The target is a deazaflavin-dependent oxidoreductase of the nitroreductase family, from Pseudonocardia.

Target sequence: MDREQLRQLNQQMAQRIATAEPAPLVDGGYALRVVRTTGRTSGEPRDVPLAVIARDGRRYLVAPRARRDWVANLDAHPACSILGEDAPLTAVRRTDRTAALVALQYARTAHGPARSAFPFTPDALLDEVVAAMPEMAVFELVTTASTDSSTDSSAS

Starting minibinder sequence: LNLSEFTFVKIIKYKDETQYIYKKKDGSFTIFLYYVITKKGIKIFFIIKDNDDDGPYFAYELI

Folding the sequences together gives this model.
Amino acid sequence: MDREQLRQLNQQMAQRIATAEPAPLVDGGYALRVVRTTGRTSGEPRDVPLAVIARDGRRYLVAPRARRDWVANLDAHPACSILGEDAPLTAVRRTDRTAALVALQYARTAHGPARSAFPFTPDALLDEVVAAMPEMAVFELVTTASTDSSTDSSAS
Amino acid sequence: LNLSEFTFVKIIKYKDETQYIYKKKDGSFTIFLYYVITKKGIKIFFIIKDNDDDGPYFAYELI
Repeated sequence: MDREQLRQLNQQMAQRIATAEPAPLVDGGYALRVVRTTGRTSGEPRDVPLAVIARDGRRYLVAPRARRDWVANLDAHPACSILGEDAPLTAVRRTDRTAALVALQYARTAHGPARSAFPFTPDALLDEVVAAMPEMAVFELVTTASTDSSTDSSAS
Repeated sequence: LNLSEFTFVKIIKYKDETQYIYKKKDGSFTIFLYYVITKKGIKIFFIIKDNDDDGPYFAYELI
């Protein structure tokens, strides 16, 4: 398999995630979604399959290492969306103890490179994860307030 | 897939998982071969990561 074949296979898988019935997202777990971001330099849409982590009724994105193109894109352009959802979202960078808990939750439930990329092990103490936060990125996904919300079926 | 171009890097062990990591000699790709211990037995997964691409890492389960 060469680089172009791998790229095409990954694009097919991302397209299946974007068009299939979404896997359920259960609190304390994660599910794959296609997140639409804006390219930091180009301004063009960038669709990236990411795990969306659910914790205490909130949703998050986690990069085990902050050096990722999608992290740079969201830092520059926090507006984003999940394909298949209508709500516009804002990715809010978090660095507090809640963000460390989210990263730890993901490291404990994920496997493969998603787990091993973290700068801590799943049995780490929370204070160790907090100390490692500068190497990582955690974003909370919040619904962006919209003036168009007045156009829903319950408003005129 | 030409595994002769890959060099073993390391083993990472967790309570429920072991990963075997290989890197292509030119640094372009990393292979993760890993198994997960579940209540129903051992599941084996394979990922090829393009090191120049932030793209998704899709795991392929081996039988």

Every structure and change in binding described here came from a prediction model, and none was measured in the lab.

## Design 1: Y60E

With Y60E, predicted affinity decreased sharply. On the binder's fifth strand, Y60 had rested against the target's L9, whereas the glutamate found no lasting partner. Farther away, the binder's Y14 lost touch with target S116 and P122. In this pose, a charge beside a nonpolar side chain may have been costly. The starting sequence remained the working design.

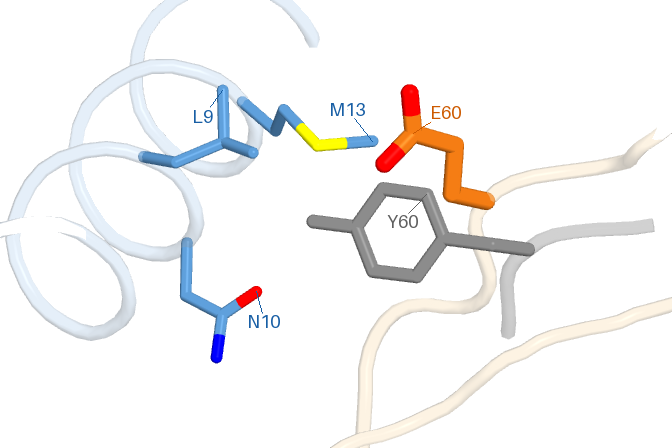
Y60E near target L9, N10 and M13, with the old side chain in gray, the new one in orange and target residues in blue. These views use one predicted model apiece and draw its polar contacts as dashes; the text follows the consensus of the predictions, so the two can differ.

## Design 2: Y14W

Y14W was predicted to be very damaging and was dropped. In this binder loop, tryptophan lay against the same target residues as tyrosine had: R115, S116 and P122. The larger ring may have fitted less comfortably, but the contacts did not explain the loss.

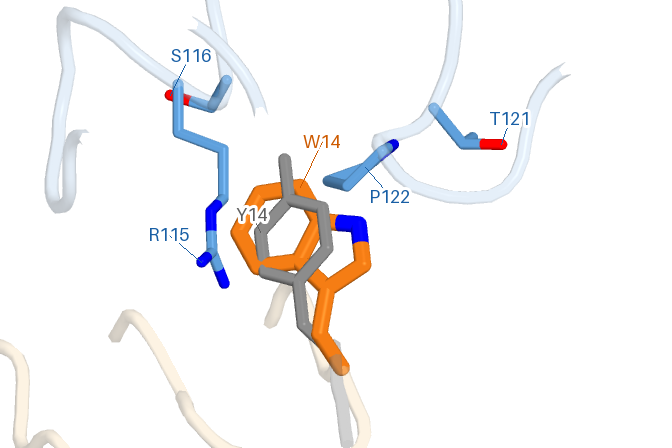
Y14W beside target R115, S116, T121 and P122.

## Design 3: K43R

K43R made the binder more likely to bind, by the model. Neither lysine nor arginine at this fourth-strand position held a steady contact with the target. The binder's D16 did gain a hydrogen bond to target H111, so the benefit may have been indirect. This became the working design.

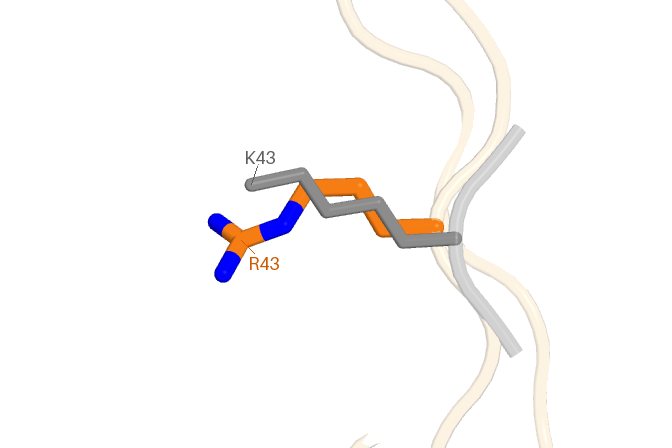
K43R, with no target residue near enough to be drawn.

## Design 4: E17L

Predicted affinity fell steeply with E17L, and the model could no longer place the binder reliably. From its loop, E17 had touched target H111, hydrogen-bonded to the backbone of G112 and formed a salt bridge with R115. Leucine has neither a charge nor a side-chain hydrogen-bonding group, which probably explained the loss. We kept E17.

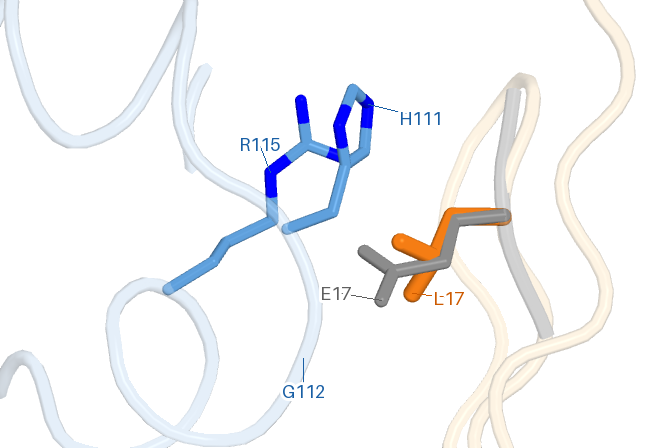
E17L laid onto the earlier pose, with target H111, G112 and R115.

## Design 5: P56I

P56I was predicted to be tolerated, with no real gain. The binder's loop proline had touched only target P49. Isoleucine also reached L32, L50 and A51, and its backbone, which has the amide hydrogen that proline lacks, bonded to that of P49. However, the binder's F58 came away from target N10 and P49, perhaps offsetting those gains. The working design stayed as it was.

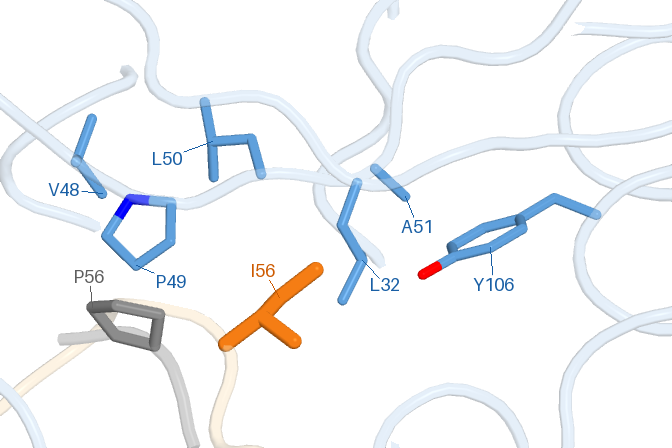
P56I among target L32, V48, P49, L50, A51 and Y106.

## Design 6: E17R/I48V/P56V

E17R/I48V/P56V was far less likely to bind, by the model, and was set aside with no dependable pose. The binder's I48 had contacted target L6, and its P56 had contacted P49. The likeliest culprit was E17R, which put a positive charge where glutamate had paired with target R115, though this design did not isolate it.

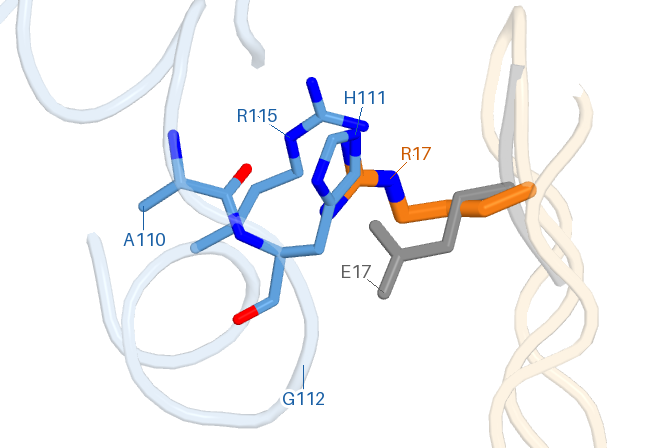
E17R laid onto the earlier pose, with target A110, H111, G112 and R115.

## Design 7: E17A/F32Y/Y60P

E17A/F32Y/Y60P was predicted to be severely damaging, and its placement was uncertain. Alanine removed the carboxylate that had engaged target G112 and R115. Tyrosine added a hydroxyl where the binder's F32 had met target P113, and proline, a poor fit for most strands, replaced the ring lying on target L9. Any of these could have contributed, and none was kept.

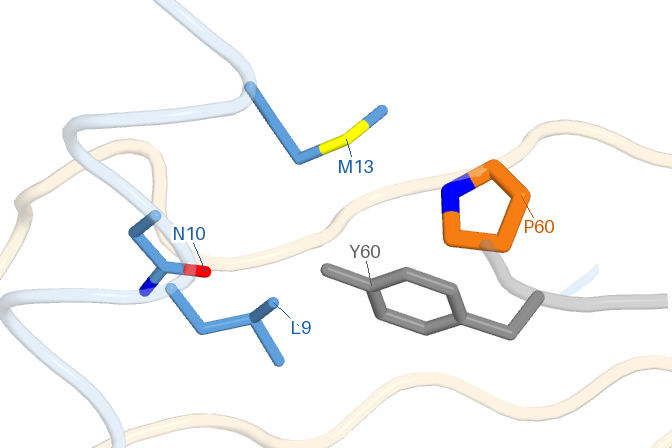
Y60P laid onto the earlier pose, with target L9, N10 and M13.

## Design 8: Q19T/K49M/D50E

Q19T/K49M/D50E brought a large decrease in predicted affinity and gave no trustworthy pose. On the binder's second strand, Q19 had hydrogen-bonded to target S116 and the G112 backbone, a span that threonine may be too short to cover. D50E kept the charge that had paired with target R3 but lengthened its reach, while K49 had had no regular partner. The effects could not be separated, and we kept the working design.

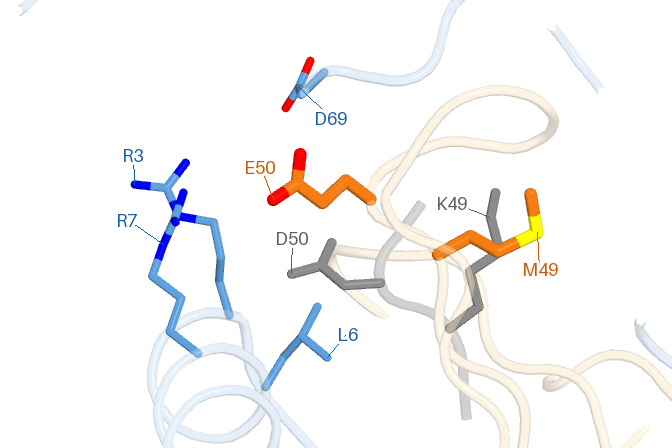
D50E and K49M, with target R3, L6, R7 and D69.

## Design 9: Y60E

Y60E, now alongside K43R, was again predicted to be very damaging and was discarded. Tyrosine had still been lying against target L9, and with glutamate the model could not settle on a pose. Arginine at binder position 43 had evidently not made this site more welcoming to a charge.

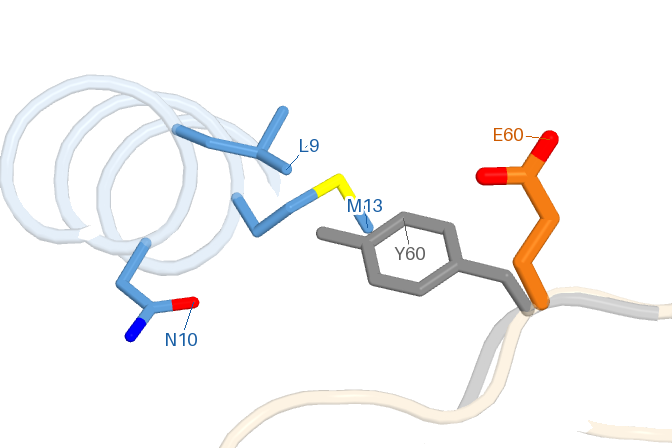
Y60E laid onto the earlier pose, with target L9, N10 and M13.

## Design 10: Y60L

Y60L left predicted affinity about the same and was not adopted. Like glutamate, leucine failed to maintain the contact with target L9, so that contact appeared dispensable. The comparison suggested that the trouble with Y60E lay more in introducing the acid than in removing the ring.

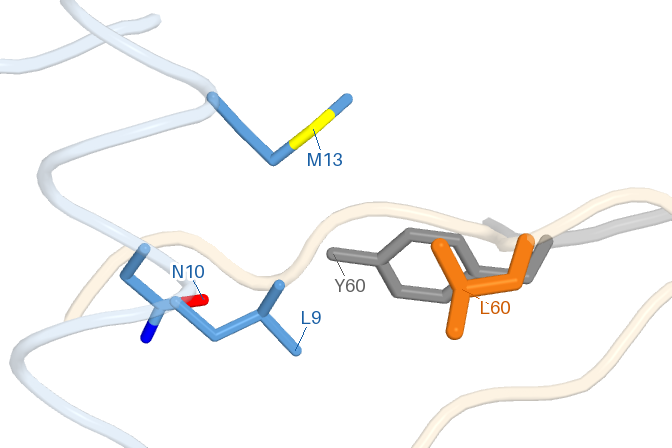
Y60L near target L9, N10 and M13.

## Design 11: Y57L

Y57L was predicted to be roughly neutral. In the working design, this fifth-strand tyrosine had no stable target contact, while leucine reached target P113. The binder's Y60 gained hydrogen bonds to target N10 and the L9 backbone, but its D16 lost the bond to H111, and its D54 let go of R68 and D69. These changes may have cancelled out, and the mutation was not taken forward.

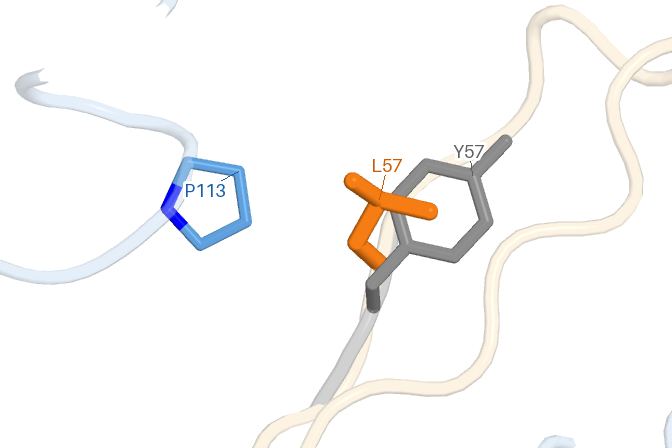
Y57L beside target P113.

## Design 12: I31K/I48V/Y57L

With I31K/I48V/Y57L, predicted affinity increased. The binder shifted on the target, and L57 now nestled against target L6 and R68, with a backbone hydrogen bond to N10. V48 kept isoleucine's contact with target L6 and added M1, which K31, on the third strand, only grazed. The binder's D26 bonded to the M1 backbone and its E17 to H111, while its F32 left target P113.

The smaller side chains at 48 and 57 may have allowed a better seat against the target's first helix. Y57L alone had made little difference, however, and no single mutation could be credited. All three entered the working design.

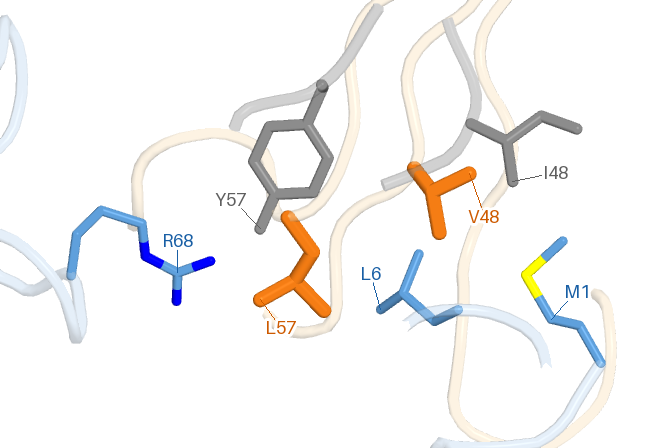
I48V and Y57L, with target M1, L6 and R68.

## Design 13: I11T/F45W/Y60E

I11T/F45W/Y60E was predicted to be advantageous and became the working design. On the binder's fourth strand, F45 had covered target G112 and P113, and the broader tryptophan extended to H111. Position 11 stayed clear of the target.

Since the shift, the binder's Y60 had been lying on target M13 and hydrogen-bonding to R16. Glutamate kept the M13 contact and formed a salt bridge with R16. A mutation that had twice been damaging now had a positive partner, which plausibly explained why it was accommodated, although its share of the gain was unknown.

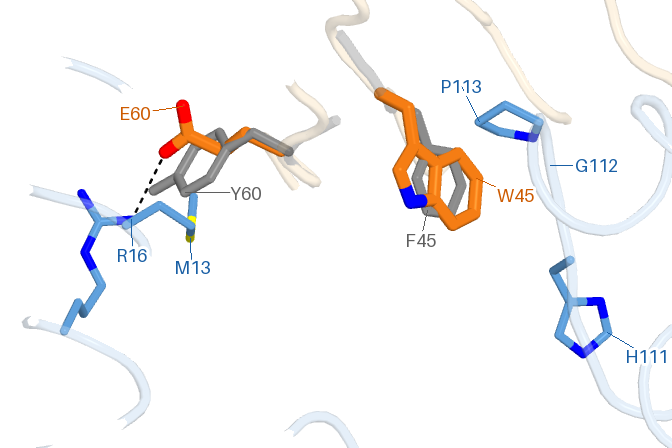
F45W and Y60E, with target M13, R16, H111, G112 and P113.

## Design 14: F46Y/I47A/D54P

F46Y/I47A/D54P was about as likely to bind as the working design, by the model, and did not replace it. Y46 just brushed target M1 and L9, while alanine gave up I47's contact with target P113. In the binder's loop, P54 touched target R65 instead of forming aspartate's salt bridge with R67. A new salt bridge between binder D53 and target R68 may have compensated.

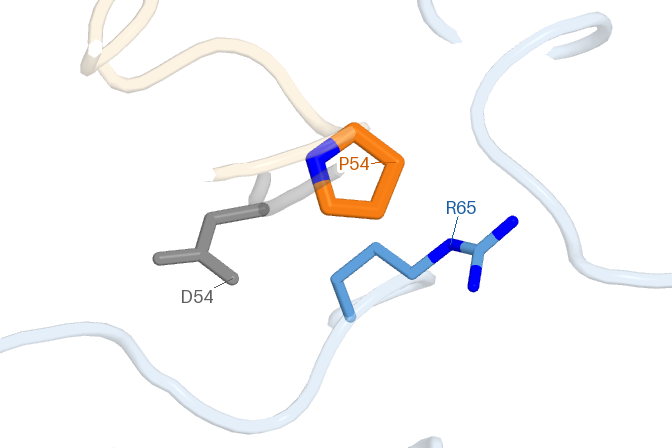
D54P near target R65, with the old binder laid onto the new pose.

## Design 15: V9D/W45F/D54P

Predicted affinity decreased with V9D/W45F/D54P, so the working design stood. F45 touched target H111, G112 and P113, just as tryptophan had. P54 lay against target R67 without the salt bridge, and the binder's G55 lost its backbone hydrogen bond to R68. Position 9 stayed off the interface, but aspartate favors strands less than valine and may have unsettled the binder's sheet. The cause remained unresolved.

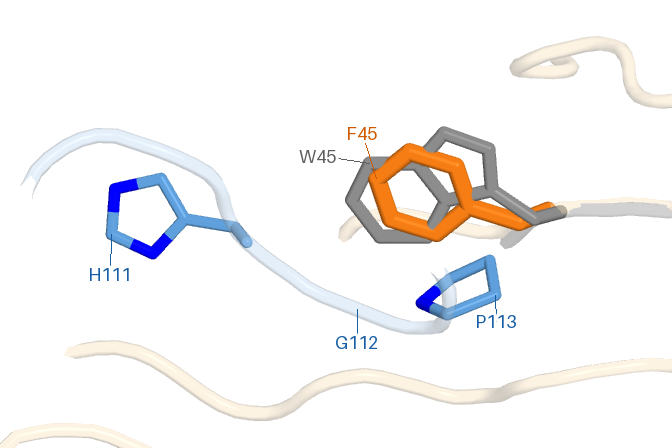
W45F beside target H111, G112 and P113.

## Design 16: D16W/F29Y/I47R

D16W/F29Y/I47R was predicted to be highly damaging and was rejected, with no reliable pose to inspect. Tryptophan removed the acid that had paired with target R115. The binder's F29, which had lain across target M1, D2, R3 and L6, gained a hydroxyl, and arginine brought a charge to the nonpolar contact with target P113. Each was a plausible source of harm.

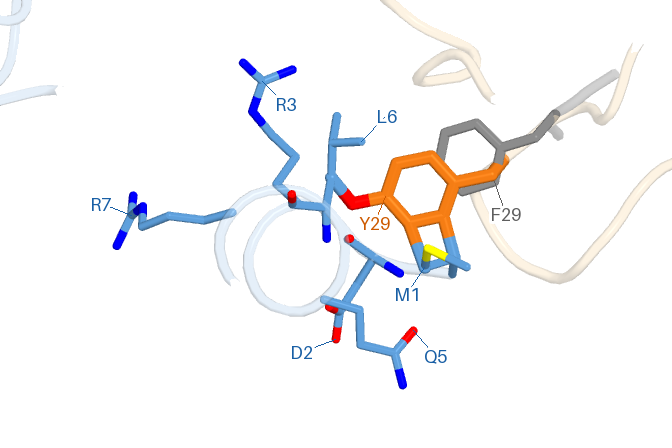
F29Y with target M1, D2, R3, Q5, L6 and R7.

## Design 17: Y14P/E17Q/E60A

Y14P/E17Q/E60A was much less likely to bind, by the model, and its position on the target was unresolved. Proline removed the ring that had rested on target R115 and P122. Glutamine could still hydrogen-bond but lacked the charge that had paired with target R115, and alanine could not pair with target R16. These losses may have compounded one another, and none of the mutations was kept.

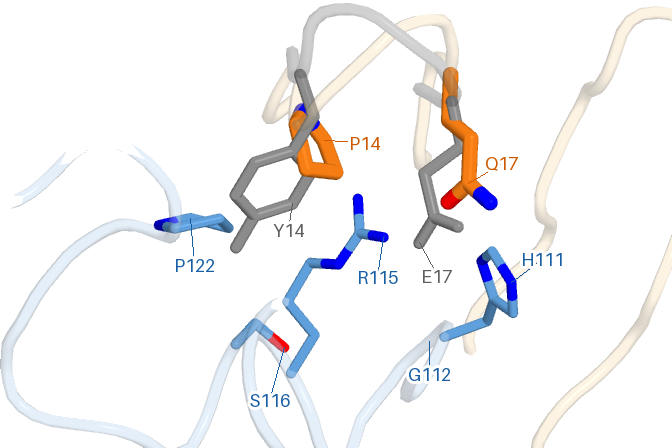
E17Q and Y14P laid onto the earlier pose, with target H111, G112, R115, S116 and P122.

## What the target wants

Design 13 was the best overall, carrying I11T/I31K/K43R/F45W/I48V/Y57L/Y60E. It had a confidently modelled interface and was predicted to bind far better than the starting binder.

Its sequence: LNLSEFTFVKTIKYKDETQYIYKKKDGSFTKFLYYVITKKGIRIWFIVKDNDDDGPLFAEELI

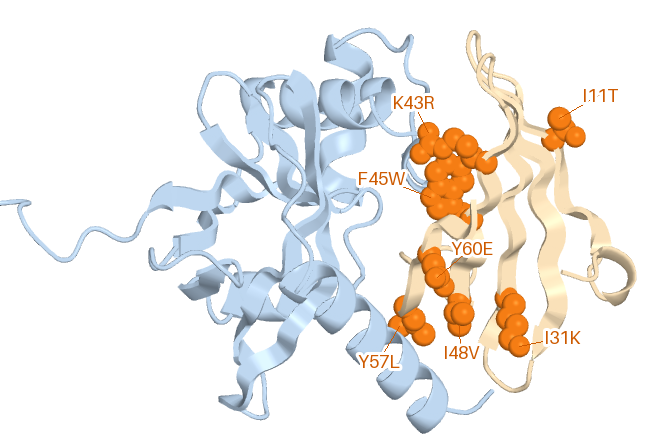
The whole final complex, with the target in pale blue, the binder in pale orange and side chains that differ from the start as orange spheres.

Around target H111 to S116, the predictions favored glutamate at binder position 17 and tyrosine at 14, the clearest lessons from single mutations. The best design supported them with an acid at 16 facing target R115, glutamine at 19 bonding to G112 and S116, arginine at 43 against H111, and an aromatic ring at 45 over H111 to P113.

Along the target's N-terminus and first helix, the favored design placed nonpolar side chains, F29, V48, L57 and F58, against a surface including M1, L6, L9 and M13. Its acids D50, D54 and E60 met target R68, R67 and R16, respectively, though the evidence for these positions came largely from combined mutations.

The predictions argued against replacing the binder's E17, enlarging Y14 to tryptophan, or placing an acid at position 60 unless the pose brought target R16 within reach. Extra contacts alone, as with P56I, were not enough to raise predicted affinity.